The binder covered a largely acidic patch of the divalent-cation tolerance protein CutA, where strands, loops and the end of a helix presented glutamates alongside exposed aromatic rings.

Target sequence: MMHVLLTTVDDRRKAEELARRVVEEGLAACVTVIPGATSFYRWRGKMERAGELVLLMKTLRPRKLMERLKEIHPYEVPELLVLRVGASREYLRWAEEETG

Starting nanobody, numbered sequentially along its chain: QVQLVESGGGLVQAGGSLRLSCAASGFLPDVVSMRWYRQAPGKEREWVAAIKLLDGSTYYADSVKGRFTISRDNAKNTVYLQMNSLKPEDTAVYYCNVVRLKTPRRQEDYWGQGTQVTVSA

This is the structural model for those sequences.
């Protein structure tokens, strides 16, 4: 079953390194790095904002990927959101072959 | 200015043990991780071990797994590295690194000045 793990990072080089590592380790079939995001959030009663990149990690192993990201993610408290998604049959088969 | 101070380094024979300590000189709010790094002469600094303070989980580089143990004393805000079965290749300056949150999206790193560990054959 295909999942997308969404996370964010504030530095392009760190984002690309993280993407490369999880693909090379077979934990994600593909990672799309989307620059130019702005995150708005509250922290201790104050409005905060941060420029970030969004990573969409397409995976058949969401739990293993999440555990690995807790180890290697540049943030100590990263955003790790997992969405169950439908995928085209052809894409799912390719993903199974590349991470299987 | 908060300073990290490492101690416990020294000269030891191969197969021996040392225990490194790292303590902050003042208050650091929202500390989320404490780590050890090392740098041997002529080499790049490398990560050795980490402890995550929110859940207490620990992580080790492959080169030290089973020989080194990272731990902490929450009451003293001190992190330790117990180094057993030391080898000459463990010779390096060992650095303490502490990470705190300014926000969940903005982190600050603090570094100690390092403590020398020398393992003789």
């Amino acid at each position: 079953m295909m999942h997308v793990l969404l996370t964010t990072v504030d530095d392009r080089r760190k984002a690309e390194e993280l993407a490369r590592r999880v693909v090379e380790e077979g934990l994600a079939a593909c990672v799309t790095v989307i620059p130019g995001a702005t995150s708005f959030y509250r922290w201790r009663g104050k409005m905060e904002r941060a420029g970030e990149l969004v990573l969409l990690m397409k995976t058949l192993r969401p739990r293993k990927l999440m555990e690995r990201l807790k180890e290697i993610h540049p943030y100590e408290v990263p955003e790790l959101l997992v969405l169950r998604v439908g995928a085209s049959r052809e894409y799912l088969r390719w993903a199974e072959e590349e991470t299987g | 200015q908060v300073q990290l101070v490492e101690s416990g380094g020294g000269l030891v024979q191969a197969g021996g043990s040392l225990r490194l300590s790292c303590a902050a000189s003042g208050f650091l709010p929202d500390v989320v991780s404490m780590r050890w790094y090392r740098q041997a002469p002529g080499k790049e600094r490398e990560w050795v071990a980490a402890i995550k303070l929110l859940d207490g989980s620990t992580y080790y580089a492959d080169s030290v797994k089973g020989r080194f143990t990272i731990s902490r004393d929450n009451a003293k805000n001190t992190v330790y590295l117990q180094m057993n079965s030391l080898k000459p290749e463990d010779t390096a300056v060992y650095y303490c690194n502490v990470v705190r949150l300014k926000t969940p999206r903005r982190q600050e790193d603090y570094w100690g000045q390092g403590t020398q560990v020398t393992v003789s054959a």

All structures and outcomes were computed rather than measured, each verdict reflecting a model's assessment of the interface.

At the outset, the nanobody's Val32, Ser33, Arg35, Lys52 and Val99 surrounded target Glu76. Its third binding loop, CDR3, lay across target Tyr41 and Trp43 and paired with nearby glutamates. Each mutant was made from, and compared with, the running best.

Isoleucine in place of Pro104, in CDR3, was computed to be favorable. Proline had rested on target Trp43 alone, whereas isoleucine also reached the target's Tyr41 and Val77, probably covering this hydrophobic patch more fully. Binder Leu101 settled against target Trp43 too. The swap was kept.

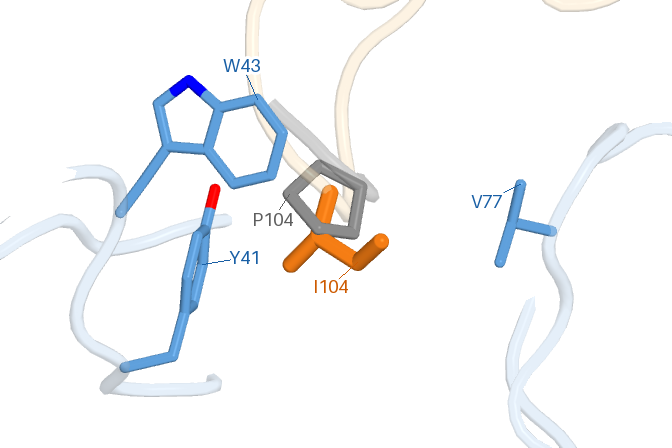
Isoleucine (orange) in place of Pro104 (gray), with target Tyr41, Trp43 and Val77 in blue. The close-ups each come from a single predicted structure, whose polar contacts are dashed; some don't hold up in repeat predictions, and the text doesn't count them.

With tryptophan in place of Arg106, in CDR3, predicted binding was weaker. Arginine had made a salt bridge with target Glu48 and a hydrogen bond to the backbone of target Arg49. The uncharged ring found no lasting partner, and arginine stayed.

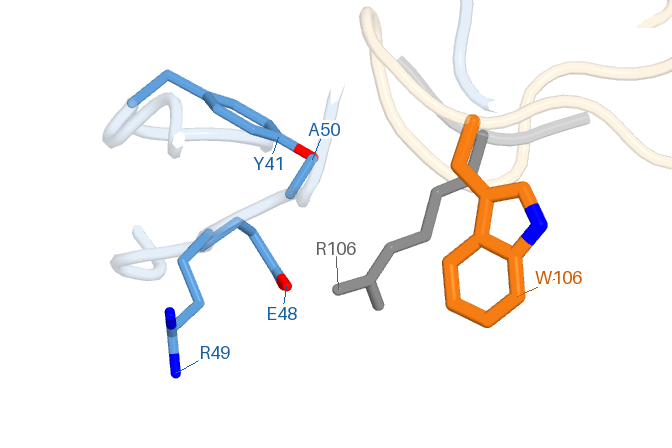
Tryptophan in place of Arg106, with target Glu48 and Arg49.

Lysine in place of Arg105, in CDR3, gave a better predicted binder and was carried forward. Lysine gave up a hydrogen bond to target Thr8 but preserved the salt bridges to target Glu52 and Glu79, still lying against the target's Ser39, Tyr41 and Ala50. Its smaller charged tip may have fitted more comfortably.

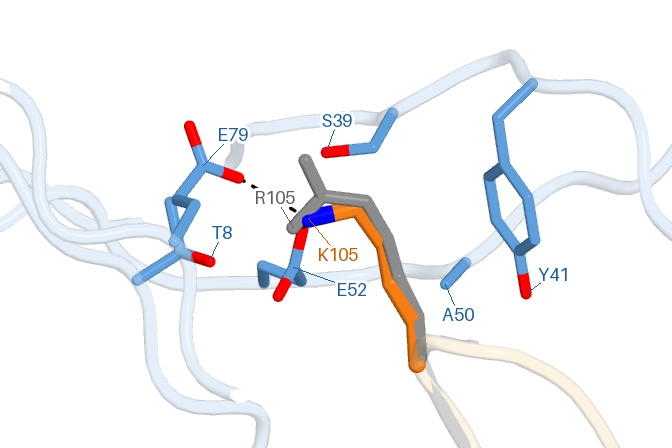
Lysine in place of Arg105, with target Thr8, Glu52 and Glu79.

A mutant with tryptophan in place of Asp30, in CDR1, and tyrosine in place of Val99, in CDR3, was less likely to bind, by the model. Position 30 traded a salt bridge with target Arg44 for contact with target Trp43, while position 99 stayed against target Glu76. The lost charge pair may have mattered, but neither swap was tested alone. Both were dropped.

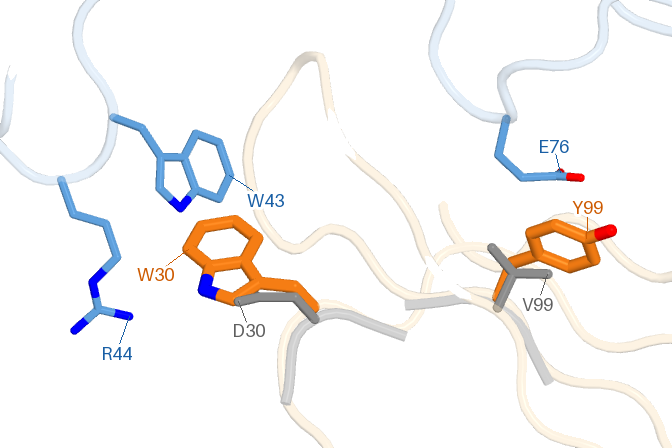
Tryptophan in place of Asp30 and tyrosine in place of Val99, with target Trp43, Arg44 and Glu76.

Tryptophan in place of Thr103, in CDR3, was computed to be highly unfavorable. Threonine had hydrogen-bonded to target Tyr41 while tucked against the target's Trp43 and Glu48. The model could not place the mutant reliably, perhaps because this niche had no room for a large ring.

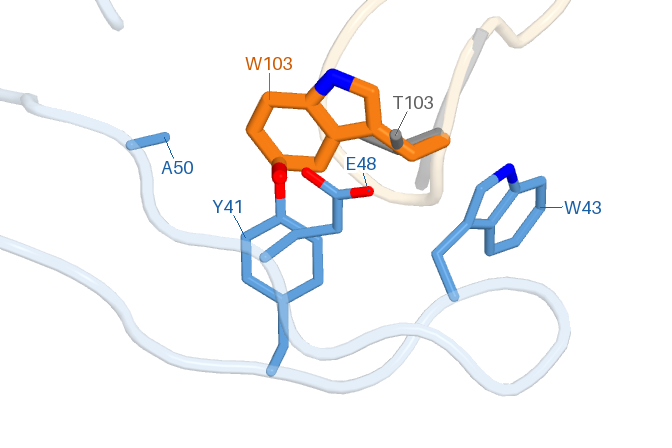
Tryptophan in place of Thr103, with target Tyr41, Trp43 and Glu48.

Glutamate in place of Arg35, in CDR1, made predicted binding far weaker. Arginine had formed a salt bridge with target Glu76, so the reversal presumably turned attraction into repulsion. No trustworthy arrangement of the complex emerged.

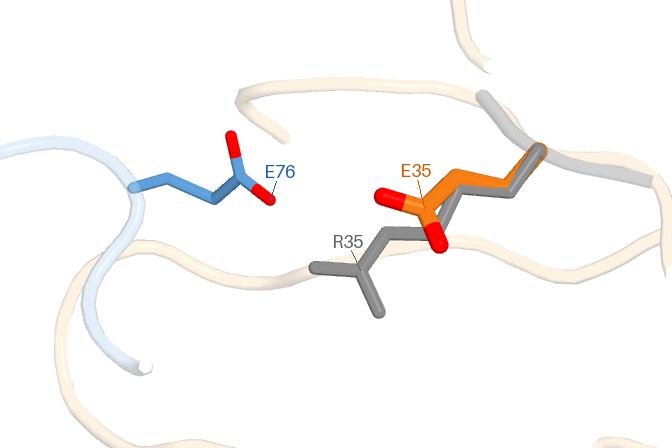
Glutamate in place of Arg35, overlaid on the earlier design's pose, with target Glu76.

Proline in place of Leu101 together with phenylalanine in place of Ile104 produced a much poorer predicted binder. Both original CDR3 side chains had leaned on target Trp43, and the mutant's position on the target was uncertain. Proline may have distorted the loop, or phenylalanine crowded the patch; the effects could not be separated.

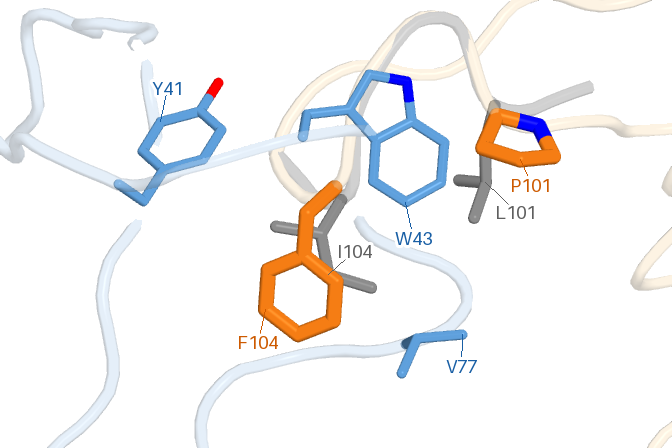
Proline in place of Leu101 and phenylalanine in place of Ile104, with target Tyr41, Trp43 and Val77.

With alanine in place of Asp30 and proline in place of Thr103, the nanobody was far less likely to bind, by the model. The swaps removed the groups that had paired with target Arg44 and hydrogen-bonded to target Tyr41. No dependable complex was predicted, and either swap could have been responsible.

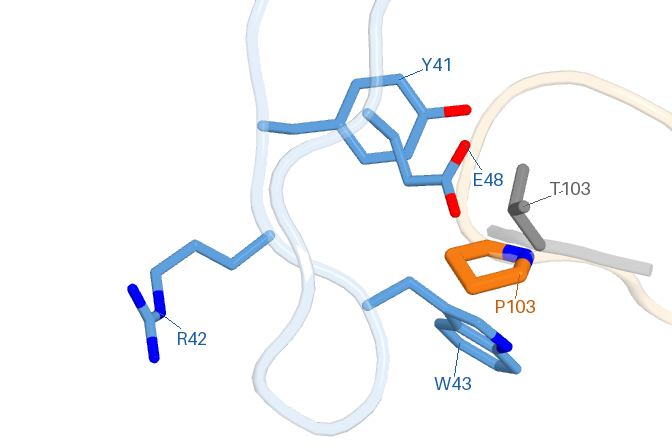
Proline in place of Thr103, overlaid on the earlier design's pose, with target Tyr41, Trp43 and Glu48.

Arginine in place of Leu101 was computed to be unfavorable. It still met target Trp43, but target Val77 lost contact with binder Ile104 and touched the binder's Val32 and Leu54 instead. A long, charged side chain may have disturbed the hydrophobic cluster, and leucine was retained.

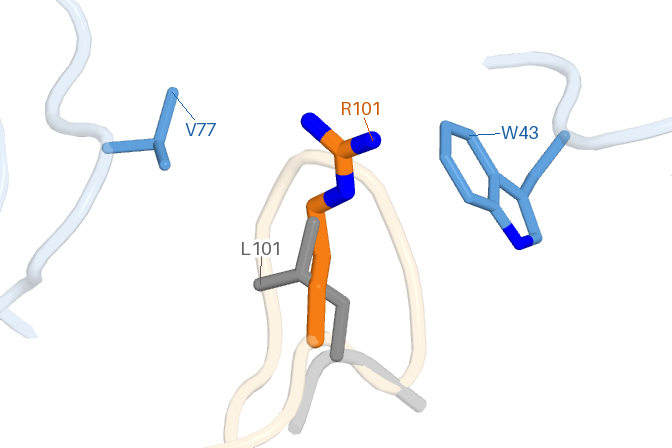
Arginine in place of Leu101, with target Trp43 and Val77.

The mutant carrying phenylalanine in place of Lys105 was predicted to bind more weakly. The ring lay against the same residues as lysine but could not form salt bridges with target Glu52 and Glu79. A new bridge from binder Arg106 to target Asp10 apparently did not compensate.

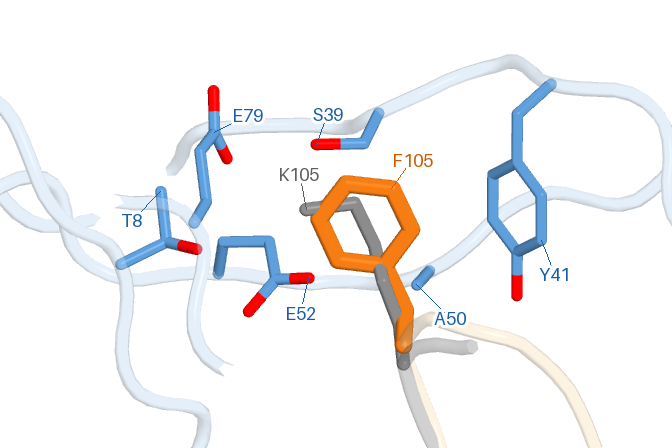
Phenylalanine in place of Lys105, with target Tyr41, Glu52 and Glu79.

Isoleucine in place of Leu54, in CDR2, left predicted binding essentially unchanged. Either side chain only grazed target Val77, so the different branching probably had little to act on. The running best stood.

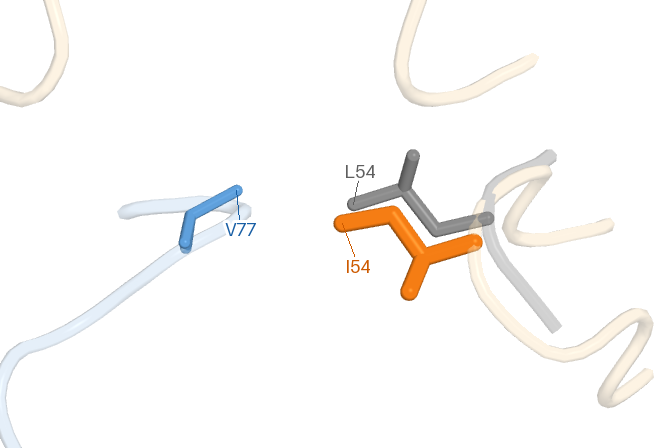
Isoleucine in place of Leu54, with target Val77.

Lysine in place of Tyr59, in CDR2, was computed to be about neutral and was not adopted. A salt bridge to target Glu71 replaced the ring's contact with that residue, while the binder's Ser33 lost its hydrogen bond to target Glu76. Gains and losses may have cancelled.

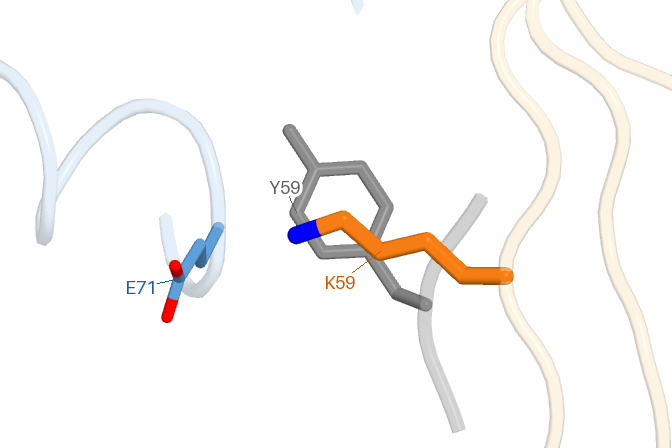
Lysine in place of Tyr59, with target Glu71.

Glutamate in place of Asp30 made little difference to predicted binding. The salt bridge with target Arg44 persisted, suggesting that this site accepted an acid of either length. Aspartate remained.

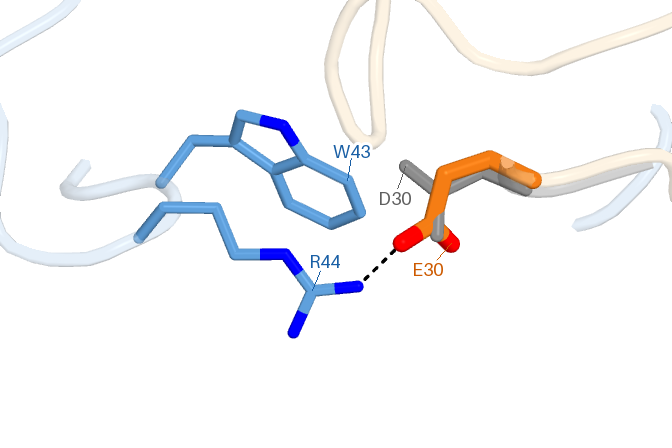
Glutamate in place of Asp30, with target Trp43 and Arg44.

Asparagine in place of Lys52, in CDR2, combined with proline in place of Ile104, gave a poorer predicted binder. Asparagine kept neither lysine's salt bridge to target Glu76 nor its hydrogen bond to the backbone of target Lys70. Proline again touched only target Trp43. Since proline had already fared worse than isoleucine here, the cost of asparagine itself was unclear.

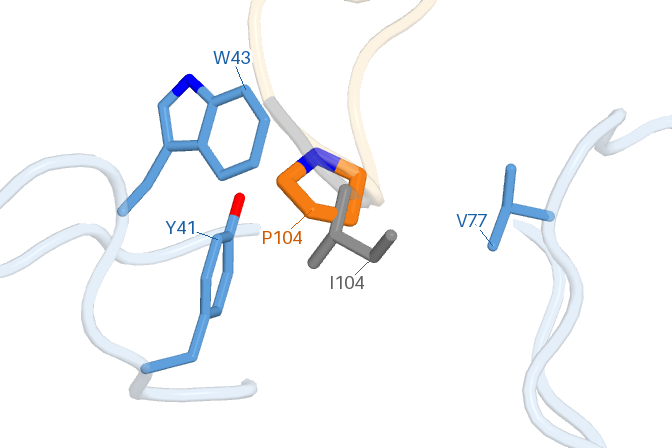
Proline in place of Ile104, with target Tyr41, Trp43 and Val77.

With glycine in place of Ser33, in CDR1, the mutant was predicted to bind more tightly and became the running best. Serine's hydrogen bond to target Glu76 vanished, but binder Lys52 gained one to that glutamate's backbone, and binder Val32 reached target Val77. Removing a side chain may have let its neighbors settle more favorably.

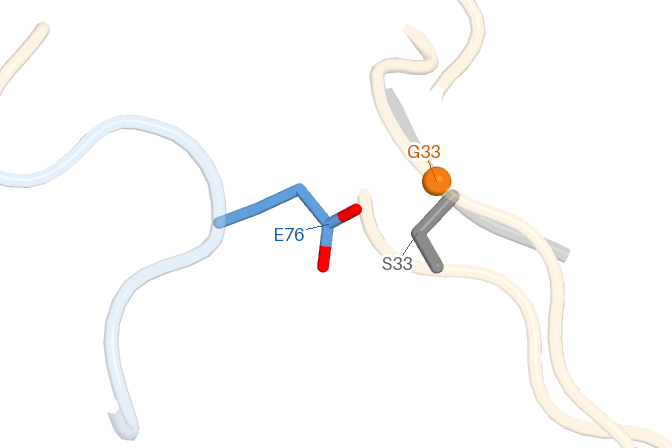
Glycine in place of Ser33, with target Glu76.

Leucine in place of Lys102 plus glutamate in place of Asp109, both in CDR3, made the nanobody more likely to bind, by the model. Position 102 kept its backbone hydrogen bond to target Trp43, and position 109 had no stable target partner before or after. The contacts did not explain the gain, and neither swap could be credited alone. Both were carried forward.

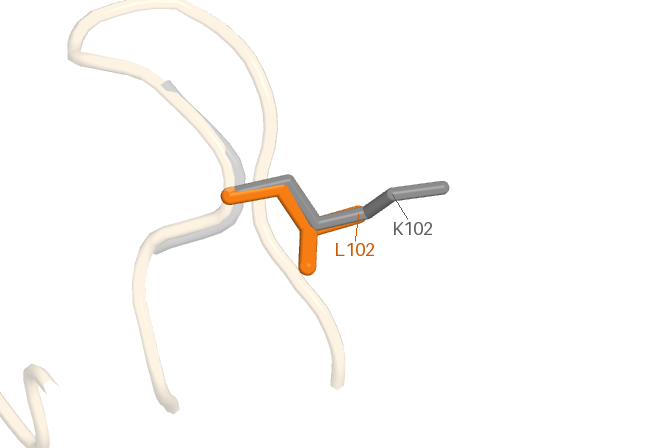
Leucine in place of Lys102, with no target residue near enough to draw.

Glutamate in place of Lys105 was computed to be strongly unfavorable. It set a negative charge beside target Glu52 and Glu79, lysine's former partners, and probably repelled them. Of lysine's close packing, only that against target Tyr41 survived.

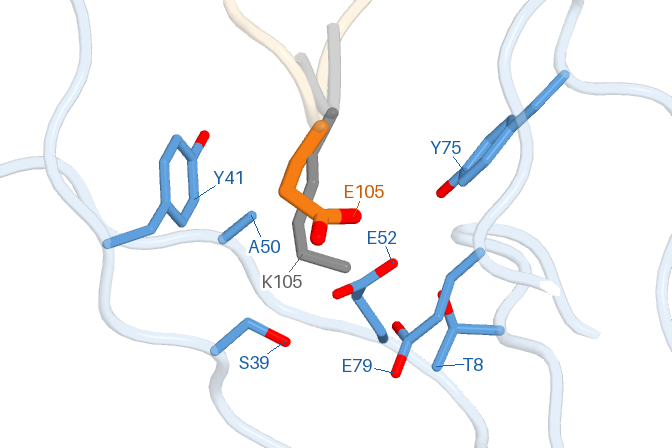
Glutamate in place of Lys105, with target Tyr41, Glu52 and Glu79.

Proline in place of Val32, in CDR1, left predicted binding much weaker. Proline still touched target Glu76 but missed target Val77, and binder Lys52 lost its hydrogen bonds to the backbone of target Lys70 and Glu76. The rigid ring may have shifted how the neighboring loops sat on the target.

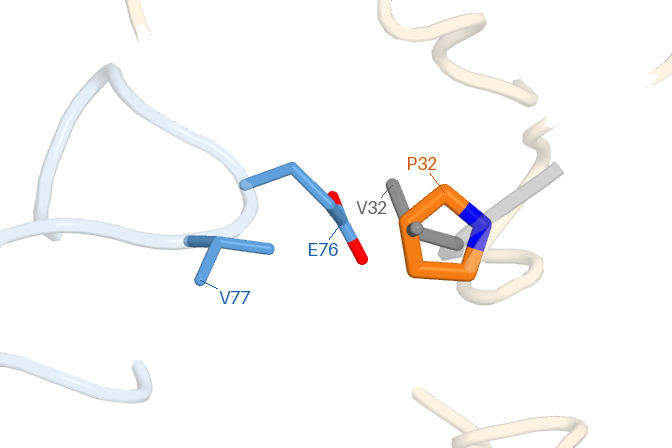
Proline in place of Val32, with target Glu76 and Val77.

Asparagine in place of Lys105 yielded a far poorer predicted binder. The short, neutral side chain lost lysine's salt bridges and rested only on target Tyr41, while binder Arg106 lost its bridge to target Glu48. Set beside the milder penalty for phenylalanine, this suggested that both charge and packing mattered here.

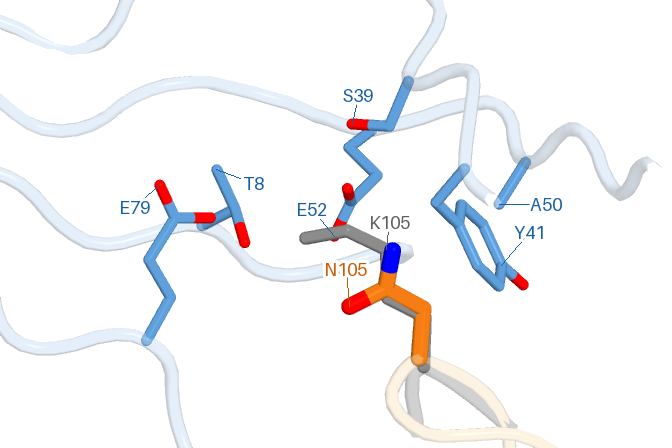
Asparagine in place of Lys105, with target Tyr41, Glu52 and Glu79.

The best design overall carried Gly33, Leu102, Ile104, Lys105 and Glu109. It was predicted to bind far more tightly than the starting nanobody, through a confidently modelled interface.

Final sequence: QVQLVESGGGLVQAGGSLRLSCAASGFLPDVVGMRWYRQAPGKEREWVAAIKLLDGSTYYADSVKGRFTISRDNAKNTVYLQMNSLKPEDTAVYYCNVVRLLTIKRQEEYWGQGTQVTVSA

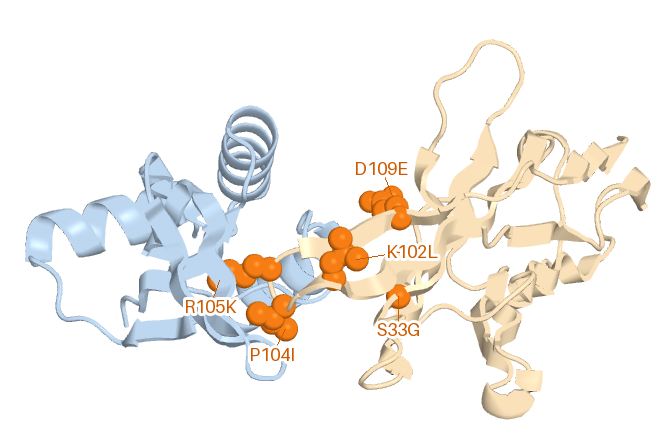
The final complex, with the target pale blue, the binder pale orange and side chains that differ from the start as orange spheres.

Against this surface, the predictions favored positive charges facing the glutamates: binder Arg35 and Lys52 at target Glu76, binder Arg106 at target Glu48, and lysine, ahead of arginine, at position 105 beside target Glu52 and Glu79. Either acid served at binder position 30, opposite target Arg44. Over the target's Tyr41, Trp43 and Val77, they favored aliphatic side chains at binder positions 32, 101 and 104, with a compact, hydrogen-bonding threonine at 103. Glycine was preferred to serine at binder position 33, while 54 and 59 tolerated the swaps tried. The binder changes they disfavored were acids at 35 or 105, neutral residues at 105, tryptophan at 103 or 106, arginine at 101, and proline at 32 or 104.